# Changes to a minibinder for a DUF5611 domain-containing protein

The target is a DUF5611 domain-containing protein from Methanomicrobiales.

Target sequence: MQEYPIKRGLTKDLETRAVSELKNCFGVAPEKTGKGYRIAFGALKRLDVIIGAGGKTVTIDTESDLSATDVVIIDTNKRFRKFLDAVTGFSTKERVKRAKSAAEG

Starting minibinder sequence: QETEIYFLLLLIQIERMLFNGQADRERVETFEEIFNSFMKSNKGKISKEEVRQMRRIIKIGKIIFKEVEEEDEEEQ

Modelled complex:
Amino acid sequence: MQEYPIKRGLTKDLETRAVSELKNCFGVAPEKTGKGYRIAFGALKRLDVIIGAGGKTVTIDTESDLSATDVVIIDTNKRFRKFLDAVTGFSTKERVKRAKSAAEG
Amino acid sequence: QETEIYFLLLLIQIERMLFNGQADRERVETFEEIFNSFMKSNKGKISKEEVRQMRRIIKIGKIIFKEVEEEDEEEQ
Repeated sequence: MQEYPIKRGLTKDLETRAVSELKNCFGVAPEKTGKGYRIAFGALKRLDVIIGAGGKTVTIDTESDLSATDVVIIDTNKRFRKFLDAVTGFSTKERVKRAKSAAEG
Repeated sequence: QETEIYFLLLLIQIERMLFNGQADRERVETFEEIFNSFMKSNKGKISKEEVRQMRRIIKIGKIIFKEVEEEDEEEQ
């Protein structure tokens, strides 16, 4: 489970953007859960998206399927990174840098 | 028993690398070094399938890291 900050200026419409980007990036309509939104796609048995208070963060929880082919795993990861780029407004490099600073390791 | 627990912890960290948006060169290289050191210390104590799975996941991590590097250059 990983919490991602949302770039200033993108917080207002986080929930709507998260739903539309799940459809855009993975090609599947998300299921609404009690905590947020859920999809299954490719090498993800489960991707849960939980909208943080005030639209300031999004929390991601995943369950992977490593029995999928290498190509499917790589494609699924690429779609996941695109989704996070669009939802958070930060690149993968920026998200990794922020996560390292917060976790210290 | 300790070997199995240590191996499971490595797999958990690799999954986080792949699907928590934390793929980067330093993490992939660190996991590869840890895996290689683990293999030298535990030769014959790990199944062939476990070795293959770990090597496969490291390979996949390297491919993903390369994609991330290429995307960063395009986003500029």

All structures and binding effects here are predictions, and experiments might show otherwise.

## Trial 1: Arg56→Lys and Ile60→Thr

Both changes fall in the binder's third helix. Arg56 hydrogen-bonds to the backbone of target Leu66 and Ala68 and forms a salt bridge with target Asp70, while Ile60 lies against target Asp70 and Ile73.

Predicted affinity is lower, and the starting design remains the running best. Lys56 keeps the backbone bonds but loses the salt bridge, and Thr60 touches target Ile73 and Ile74. The lost charge pair or the smaller, more polar side chain at position 60 could be responsible.

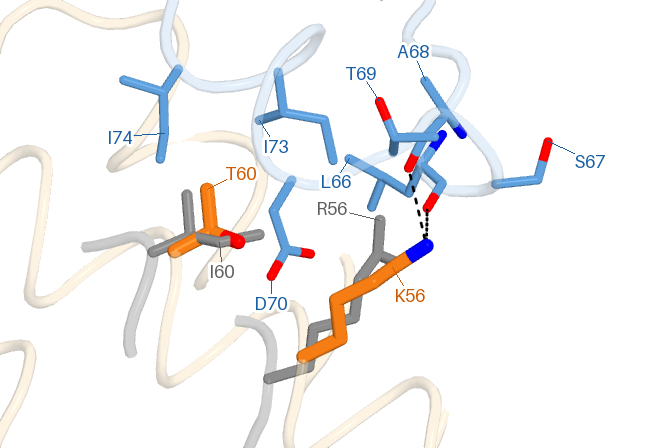
Arg56→Lys and Ile60→Thr near target Leu66, Ala68, Asp70, Ile73 and Ile74, with old side chains in gray, new ones in orange and target residues in blue. Throughout, dashed lines are the polar contacts of just the one model drawn; the text follows the consensus of the predictions, so the two can differ.

## Trial 2: Glu15→Ser and Glu75→Arg

Glu15, in the binder's first helix, hydrogen-bonds to target Ser64, including its backbone. Glu75, at the end of the third helix, has no lasting contact with the target.

The pair gives higher predicted affinity, and both changes enter the running best. Ser15 still bonds to target Ser64, while Arg75 forms a salt bridge with target Asp85 and rests against target Ser91. Binder Asn20 gains a hydrogen bond to target Thr62. Replacing a like charge with an opposite one near the target's aspartate is a plausible benefit, though neither change is tested alone.

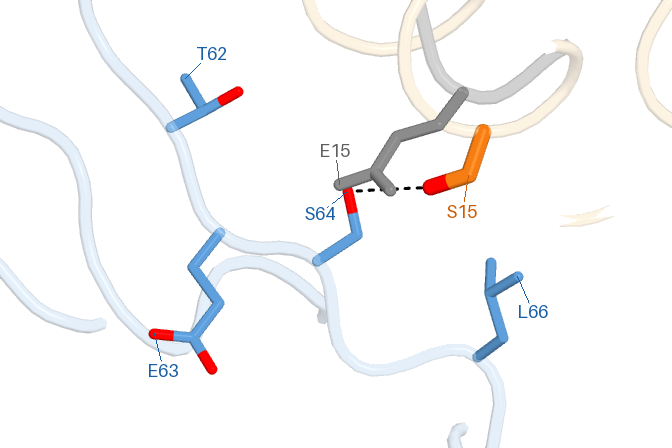
Glu15→Ser beside target Thr62, Glu63, Ser64 and Leu66.

## Trial 3: Glu26→Trp

In the binder's second helix, Glu26 forms a salt bridge with target Lys100.

Predicted affinity is essentially unchanged, so the running best stands. Trp26 finds no stable partner, binder Phe19 loses touch with target Ile73 and Asn77, and binder Asn20 loses its bond to target Thr62. The salt bridge seems dispensable, perhaps because water competes well for charges at the edge of an interface.

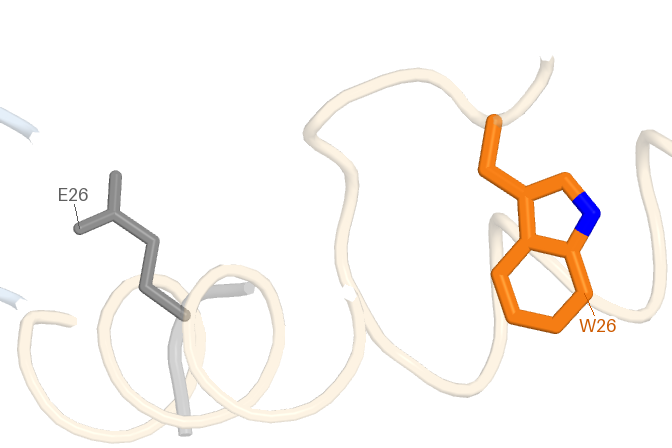
Glu26→Trp, with the old binder laid onto the new pose and no target residue near enough to draw.

## Trial 4: Gly21→Phe

Gly21 lies in the loop after the binder's first helix, where it grazes target Tyr4, Phe80, Leu84, Thr92 and Val96.

The change makes little difference to predicted affinity and is set aside. Despite those largely nonpolar neighbors, Phe21 settles against none of them, and binder Phe19 loses contact with target Ile73. A hydrophobic ring probably helps only if the backbone points it at a matching surface.

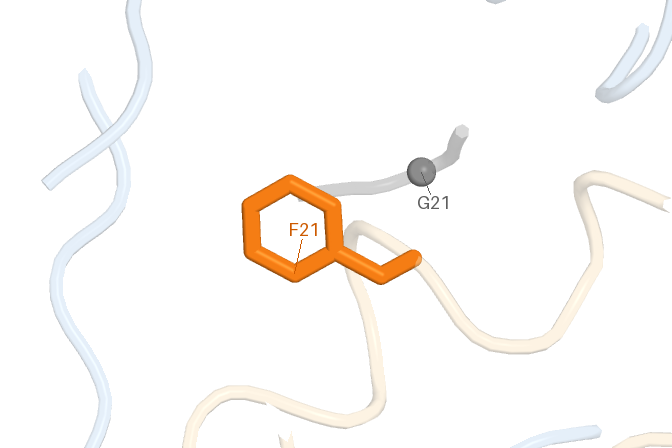
Gly21→Phe, with the old binder superimposed on the new pose and no target residue close enough to show.

## Trial 5: Glu26→Asp

This change shortens the binder side chain that pairs with target Lys100 while keeping its charge.

Predicted affinity holds steady, and Glu26 stays in the running best. Asp26 makes the same salt bridge. Since tryptophan does about as well without one, the position appears tolerant.

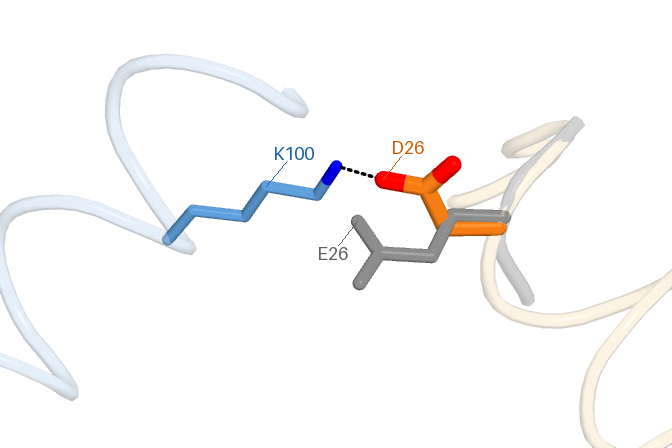
Glu26→Asp beside target Lys100.

## Trial 6: Gln22→His

Gln22, in the binder's loop, hydrogen-bonds to target Gln2.

There is no clear shift in predicted affinity, and the change is not kept. His22 only brushes target Gln2, Tyr4, Val96 and Ala99, and the bond from binder Asn20 to target Thr62 disappears. Neither lost hydrogen bond seems to contribute much.

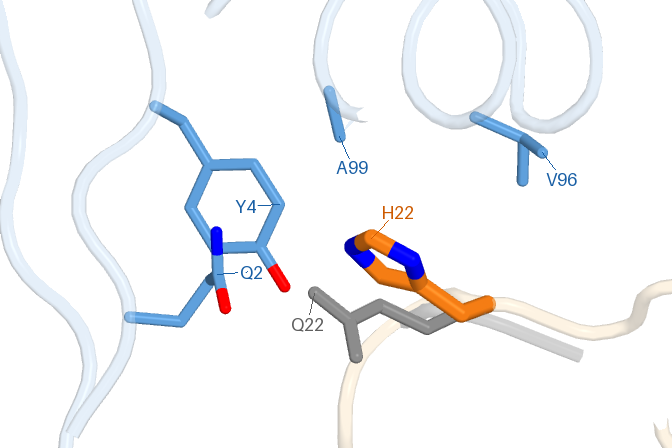
Gln22→His among target Gln2, Tyr4, Val96 and Ala99.

## Trial 7: Leu18→Phe and Ile63→Leu

Leu18, at the end of the binder's first helix, hydrogen-bonds through its backbone to target Asn77. Ile63, in the third helix, sits against target Ile74.

The variant matches the running best in predicted affinity and does not replace it. Both contacts survive, although binder Phe19 no longer touches target Ile73. A backbone bond needs no particular side chain, and leucine offers much the same nonpolar surface as isoleucine, which may explain the tolerance.

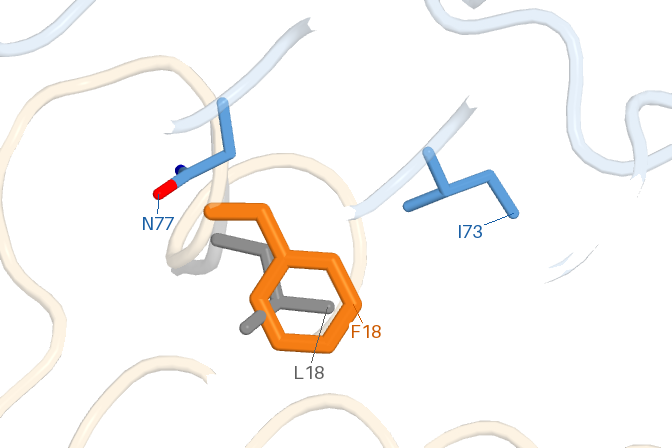
Leu18→Phe near target Ile73 and Asn77.

## Trial 8: Arg56→Gln and Asp72→Thr

Each change removes a charge from the binder's third helix. Arg56 engages target Asp70 and the backbone of target Leu66 and Ala68, while Asp72 forms a salt bridge with target Lys93.

With both in place, predicted affinity is lower, and the running best is retained. Gln56 hydrogen-bonds to target Asp70 but gives up the backbone bonds. Thr72 still touches target Lys93. Neutral side chains evidently stay near these partners without replacing the charge pairing, but the cost cannot be divided between the changes.

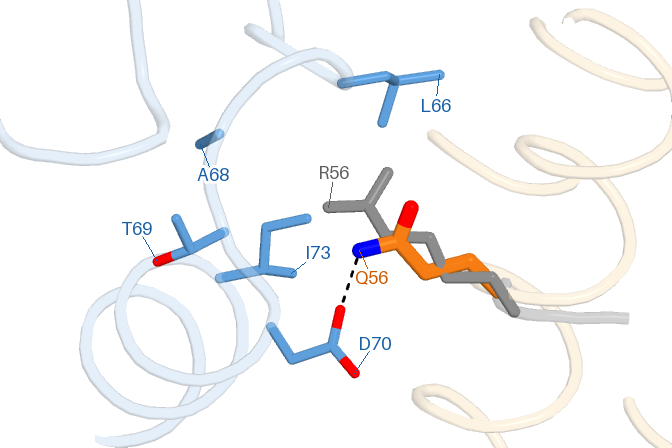
Arg56→Gln near target Leu66, Ala68, Asp70 and Ile73.

## Trial 9: Ile60→Lys

Ile60, in the binder's third helix, rests against target Asp70 and Ile73.

Predicted affinity is far lower, and the change is rejected. The binder has no reliably modelled position on the target, so its new contacts cannot be read. Although the target's aspartate might seem to invite a lysine, the site probably needs a nonpolar side chain, and burying a charge beside target Ile73 would be costly.

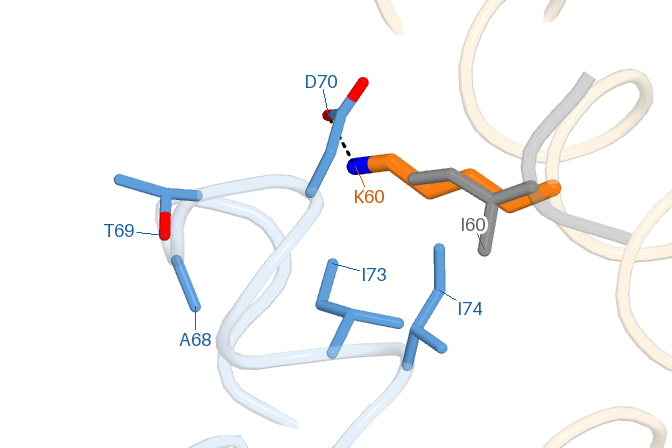
Ile60→Lys with target Ala68, Thr69, Asp70, Ile73 and Ile74.

## Trial 10: Ala23→Leu

Ala23, in the binder's loop, makes only glancing contact with target Thr92 and Val96.

This single change gives much higher predicted affinity and joins the running best. Leu23 itself merely skims target Thr92, but its neighbors find new partners. Binder Phe19 meets target Phe80, the backbone of binder Gly21 hydrogen-bonds to target Arg95, and binder Gln22 lies against that arginine. The contacts of binder Phe19 with target Ile73 and binder Asn20 with target Thr62 are lost. Leucine probably acts indirectly, favoring a loop shape that fits the target better.

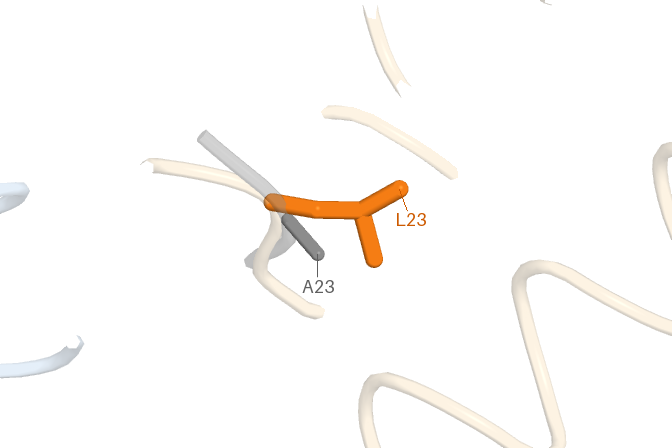
Ala23→Leu, with no target residue within drawing range.

## Trial 11: Phe19→Leu and Gly21→Gln

In the binder's loop, Phe19 nestles among target Ala43, Leu44, Thr62, Ser64, Thr76, Asn77 and Phe80. The backbone of Gly21 bonds to target Arg95.

The result is a far lower predicted affinity, and neither change is kept. Leu19 reaches only target Leu44 and Ser64. Gln21 trades the Arg95 bond for hydrogen bonds to target Thr92 and the backbone of target Asn77, and touches target Phe80, Arg81 and Leu84. Binder Gln22 also leaves target Arg95. Underfilling the aromatic ring's pocket is a likely cause, but the rearranged loop may share the blame.

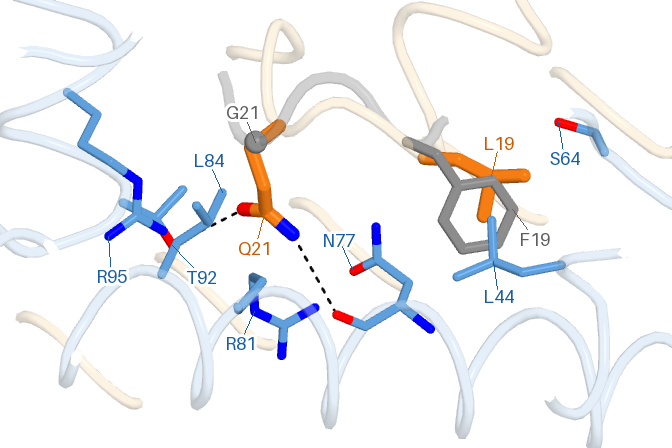
Phe19→Leu and Gly21→Gln among target Leu44, Ser64, Asn77, Arg81, Leu84, Thr92 and Arg95.

## Trial 12: Glu33→Arg and Ile60→Thr

Glu33, in the binder's second helix, makes no regular contact with the target. Ile60, in the third, covers target Asp70 and Ile73.

Predicted affinity is much lower, leaving the running best intact. The modelled placement is too uncertain to assign contacts. The result fits a need for nonpolar bulk at position 60, yet Thr60 still allowed a defined complex in trial 1, so the charge reversal or the altered loop may also matter.

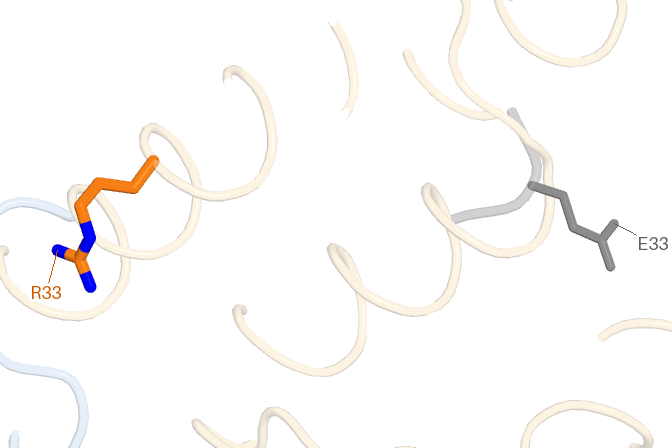
Glu33→Arg, with the variant laid onto the earlier design's pose and no target residue near enough to draw.

## Trial 13: Ile34→Lys

Ile34 belongs to the binder's second helix and has no persistent contact with the target.

Lysine brings higher predicted affinity, and the variant becomes the running best. Lys34 does not engage the target either. Elsewhere, binder Leu18 gains contact with target Leu66, while binder Phe19 loses target Ala43 and Thr62. A small adjustment of the binder's helices is possible, but the contacts do not explain the gain.

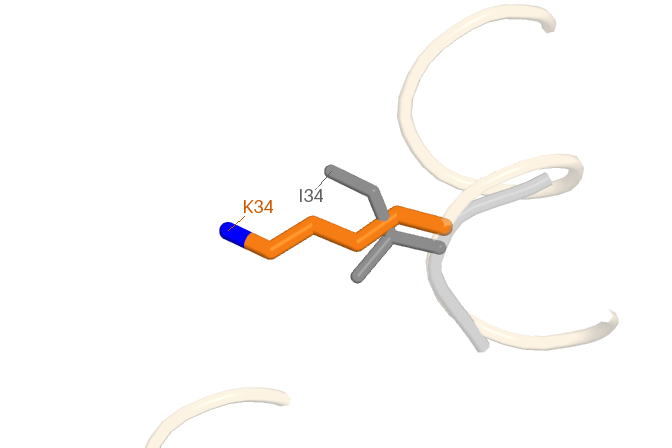
Ile34→Lys, with no target residue close enough to appear.

## Trial 14: Arg56→Lys

Binder Arg56, changed here by itself, bridges target Asp70 and the backbone of target Leu66 and Ala68.

Predicted affinity comes out lower, so arginine stays. Lys56 keeps the backbone bonds but loses target Asp70, which pairs with binder Lys59 instead. Binder Leu18 also parts from target Leu66. Arginine's broad guanidinium group can probably serve backbone and carboxylate together, which neither lysine nor glutamine manages in these trials.

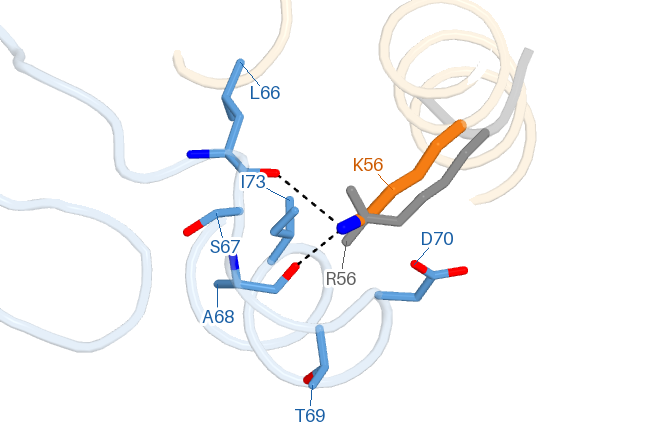
Arg56→Lys near target Leu66, Ala68, Asp70 and Ile73.

## Trial 15: Asn20→Gly and Asp24→Glu

Both positions are in the binder's loop. Asn20 hydrogen-bonds through its backbone to target Tyr4, and Asp24 touches target Val96.

Together the changes yield far lower predicted affinity and are dropped. Both contacts persist, Glu24 adds a salt bridge with target Lys100, and binder Gly21 gains a backbone bond to target Tyr4. However, binder Leu18 loses target Leu66 and binder Gln22 loses target Arg95. The contacts hardly account for so large a fall. Glycine may loosen the loop, or glutamate may support its shape less well than aspartate.

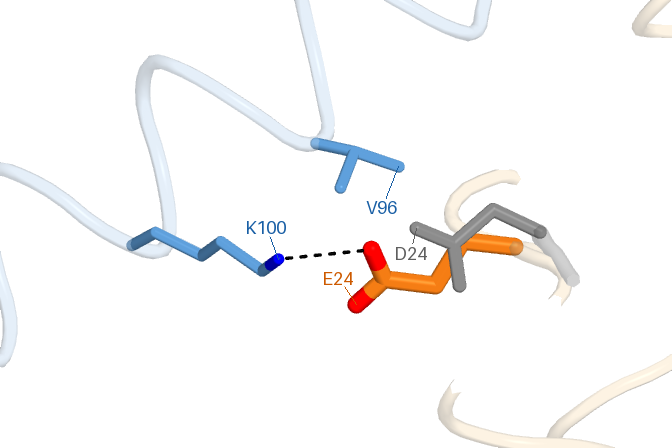
Asp24→Glu beside target Val96 and Lys100.

## Trial 16: Gln53→His

Gln53, in the binder's third helix, has no consistent partner on the target.

Predicted affinity stays about level, and the running best is unchanged. His53 makes faint contact with target Leu66, apparently too little to matter.

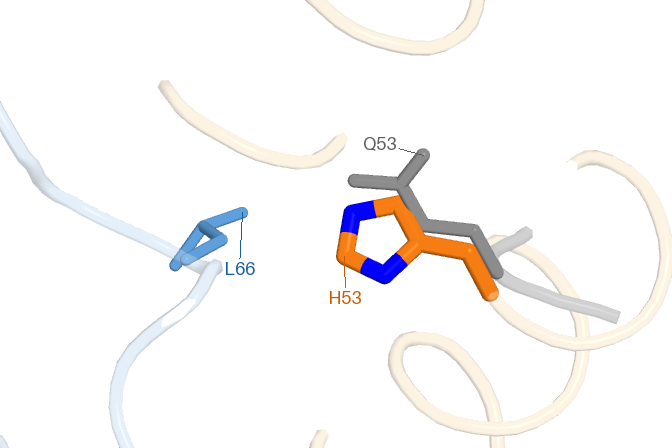
Gln53→His near target Leu66.

## Trial 17: Ile14→Val and Glu69→Asp

These changes shorten Ile14 in the binder's first helix and Glu69 in its third. Neither residue is in sustained contact with the target.

Predicted affinity ends up far lower, and both are discarded. Asp69 gains a salt bridge with target Lys93, while Val14 stays clear of the target. Binder Gly21 and Gln22 lose their hold on target Arg95, and binder Leu18 leaves target Leu66. Valine and aspartate both favor helices less than the residues they replace, so either could unsettle the framework supporting the interface.

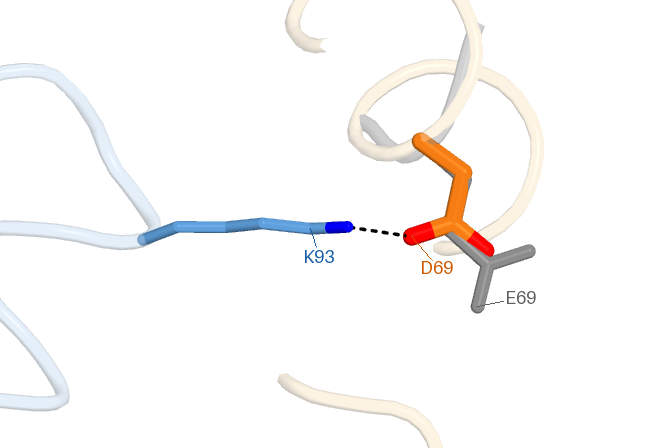
Glu69→Asp beside target Lys93.

## Trial 18: Gln22→Glu and Val68→Asn

Gln22, in the binder's loop, leans on target Arg95. Val68, in the third helix, touches target Arg81 and Thr92.

The variant has lower predicted affinity and is not adopted. Glu22 retains target Arg95, bonds to target Gln2 and touches target Tyr4 and Ala99. Asn68 hydrogen-bonds to target Arg81 but loses target Thr92. Binder Asn20 loses its bond to target Tyr4, and binder Asp72 its salt bridge with target Lys93. The new polar contacts may not repay these losses, though neither change can be singled out.

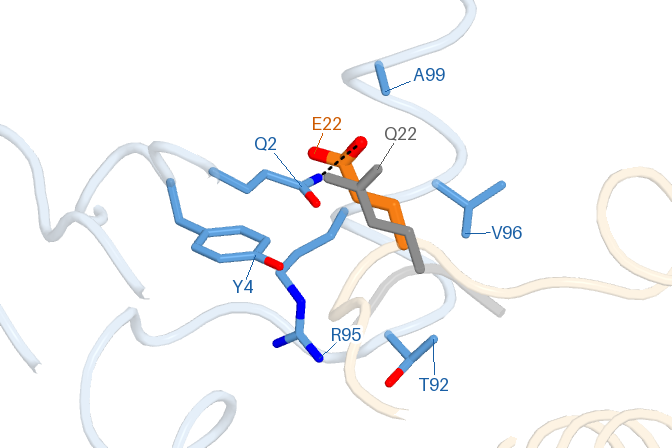
Gln22→Glu among target Gln2, Tyr4, Thr92, Arg95, Val96 and Ala99.

## The best design overall

The best design comes from trial 13 and carries Glu15→Ser, Ala23→Leu, Ile34→Lys and Glu75→Arg. Its predicted affinity is far higher than that of the starting design, and its interface is modelled with confidence.

Final sequence: QETEIYFLLLLIQISRMLFNGQLDRERVETFEEKFNSFMKSNKGKISKEEVRQMRRIIKIGKIIFKEVEEEDEERQ

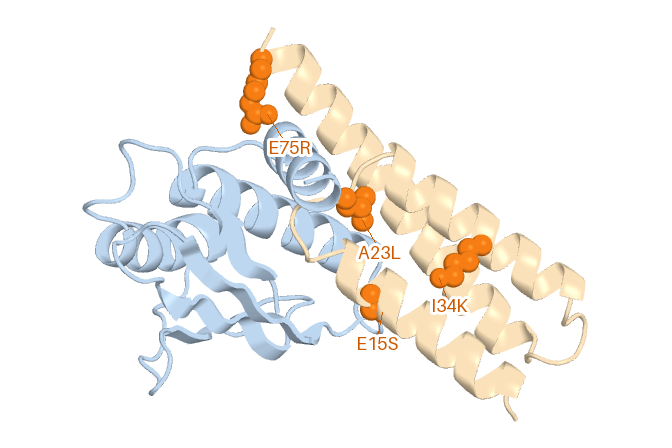
The final complex, with the target in pale blue, the binder in pale orange and side chains that differ from the start as orange spheres.

## What the predictions favor

The predictions favor a binder that grips this target with a loop and a helix. In the loop, aromatic Phe19 fills a site lined by target Leu44, Ser64, Thr76, Asn77 and Phe80. The binder's backbone at positions 18, 20 and 21 bonds to target Asn77, Tyr4 and Arg95, respectively. Leucine at binder position 23 appears to support this arrangement, and lysine is preferred to isoleucine at position 34, although neither makes firm contact with the target.

Along the third helix, the predictions favor arginine at position 56 for target Asp70 and the nearby backbone, and a nonpolar side chain at position 60 against target Ile73. Binder Ile57, Ile63, Ile64 and Val68 extend that nonpolar face. Complementary charges follow: binder Glu67 and Glu71 meet target Arg81, binder Asp72 meets target Lys93, and binder Arg75 meets target Asp85. Positions 26 and 53 tolerate the changes tried.

The clearest things to avoid are lysine at binder positions 56 and 60. Paired changes also advise caution about shrinking Phe19, making positions 60 or 68 polar, and disturbing the loop or the helices behind it. An added salt bridge does not ensure higher predicted affinity, particularly when the loop loses its contacts with target Arg95.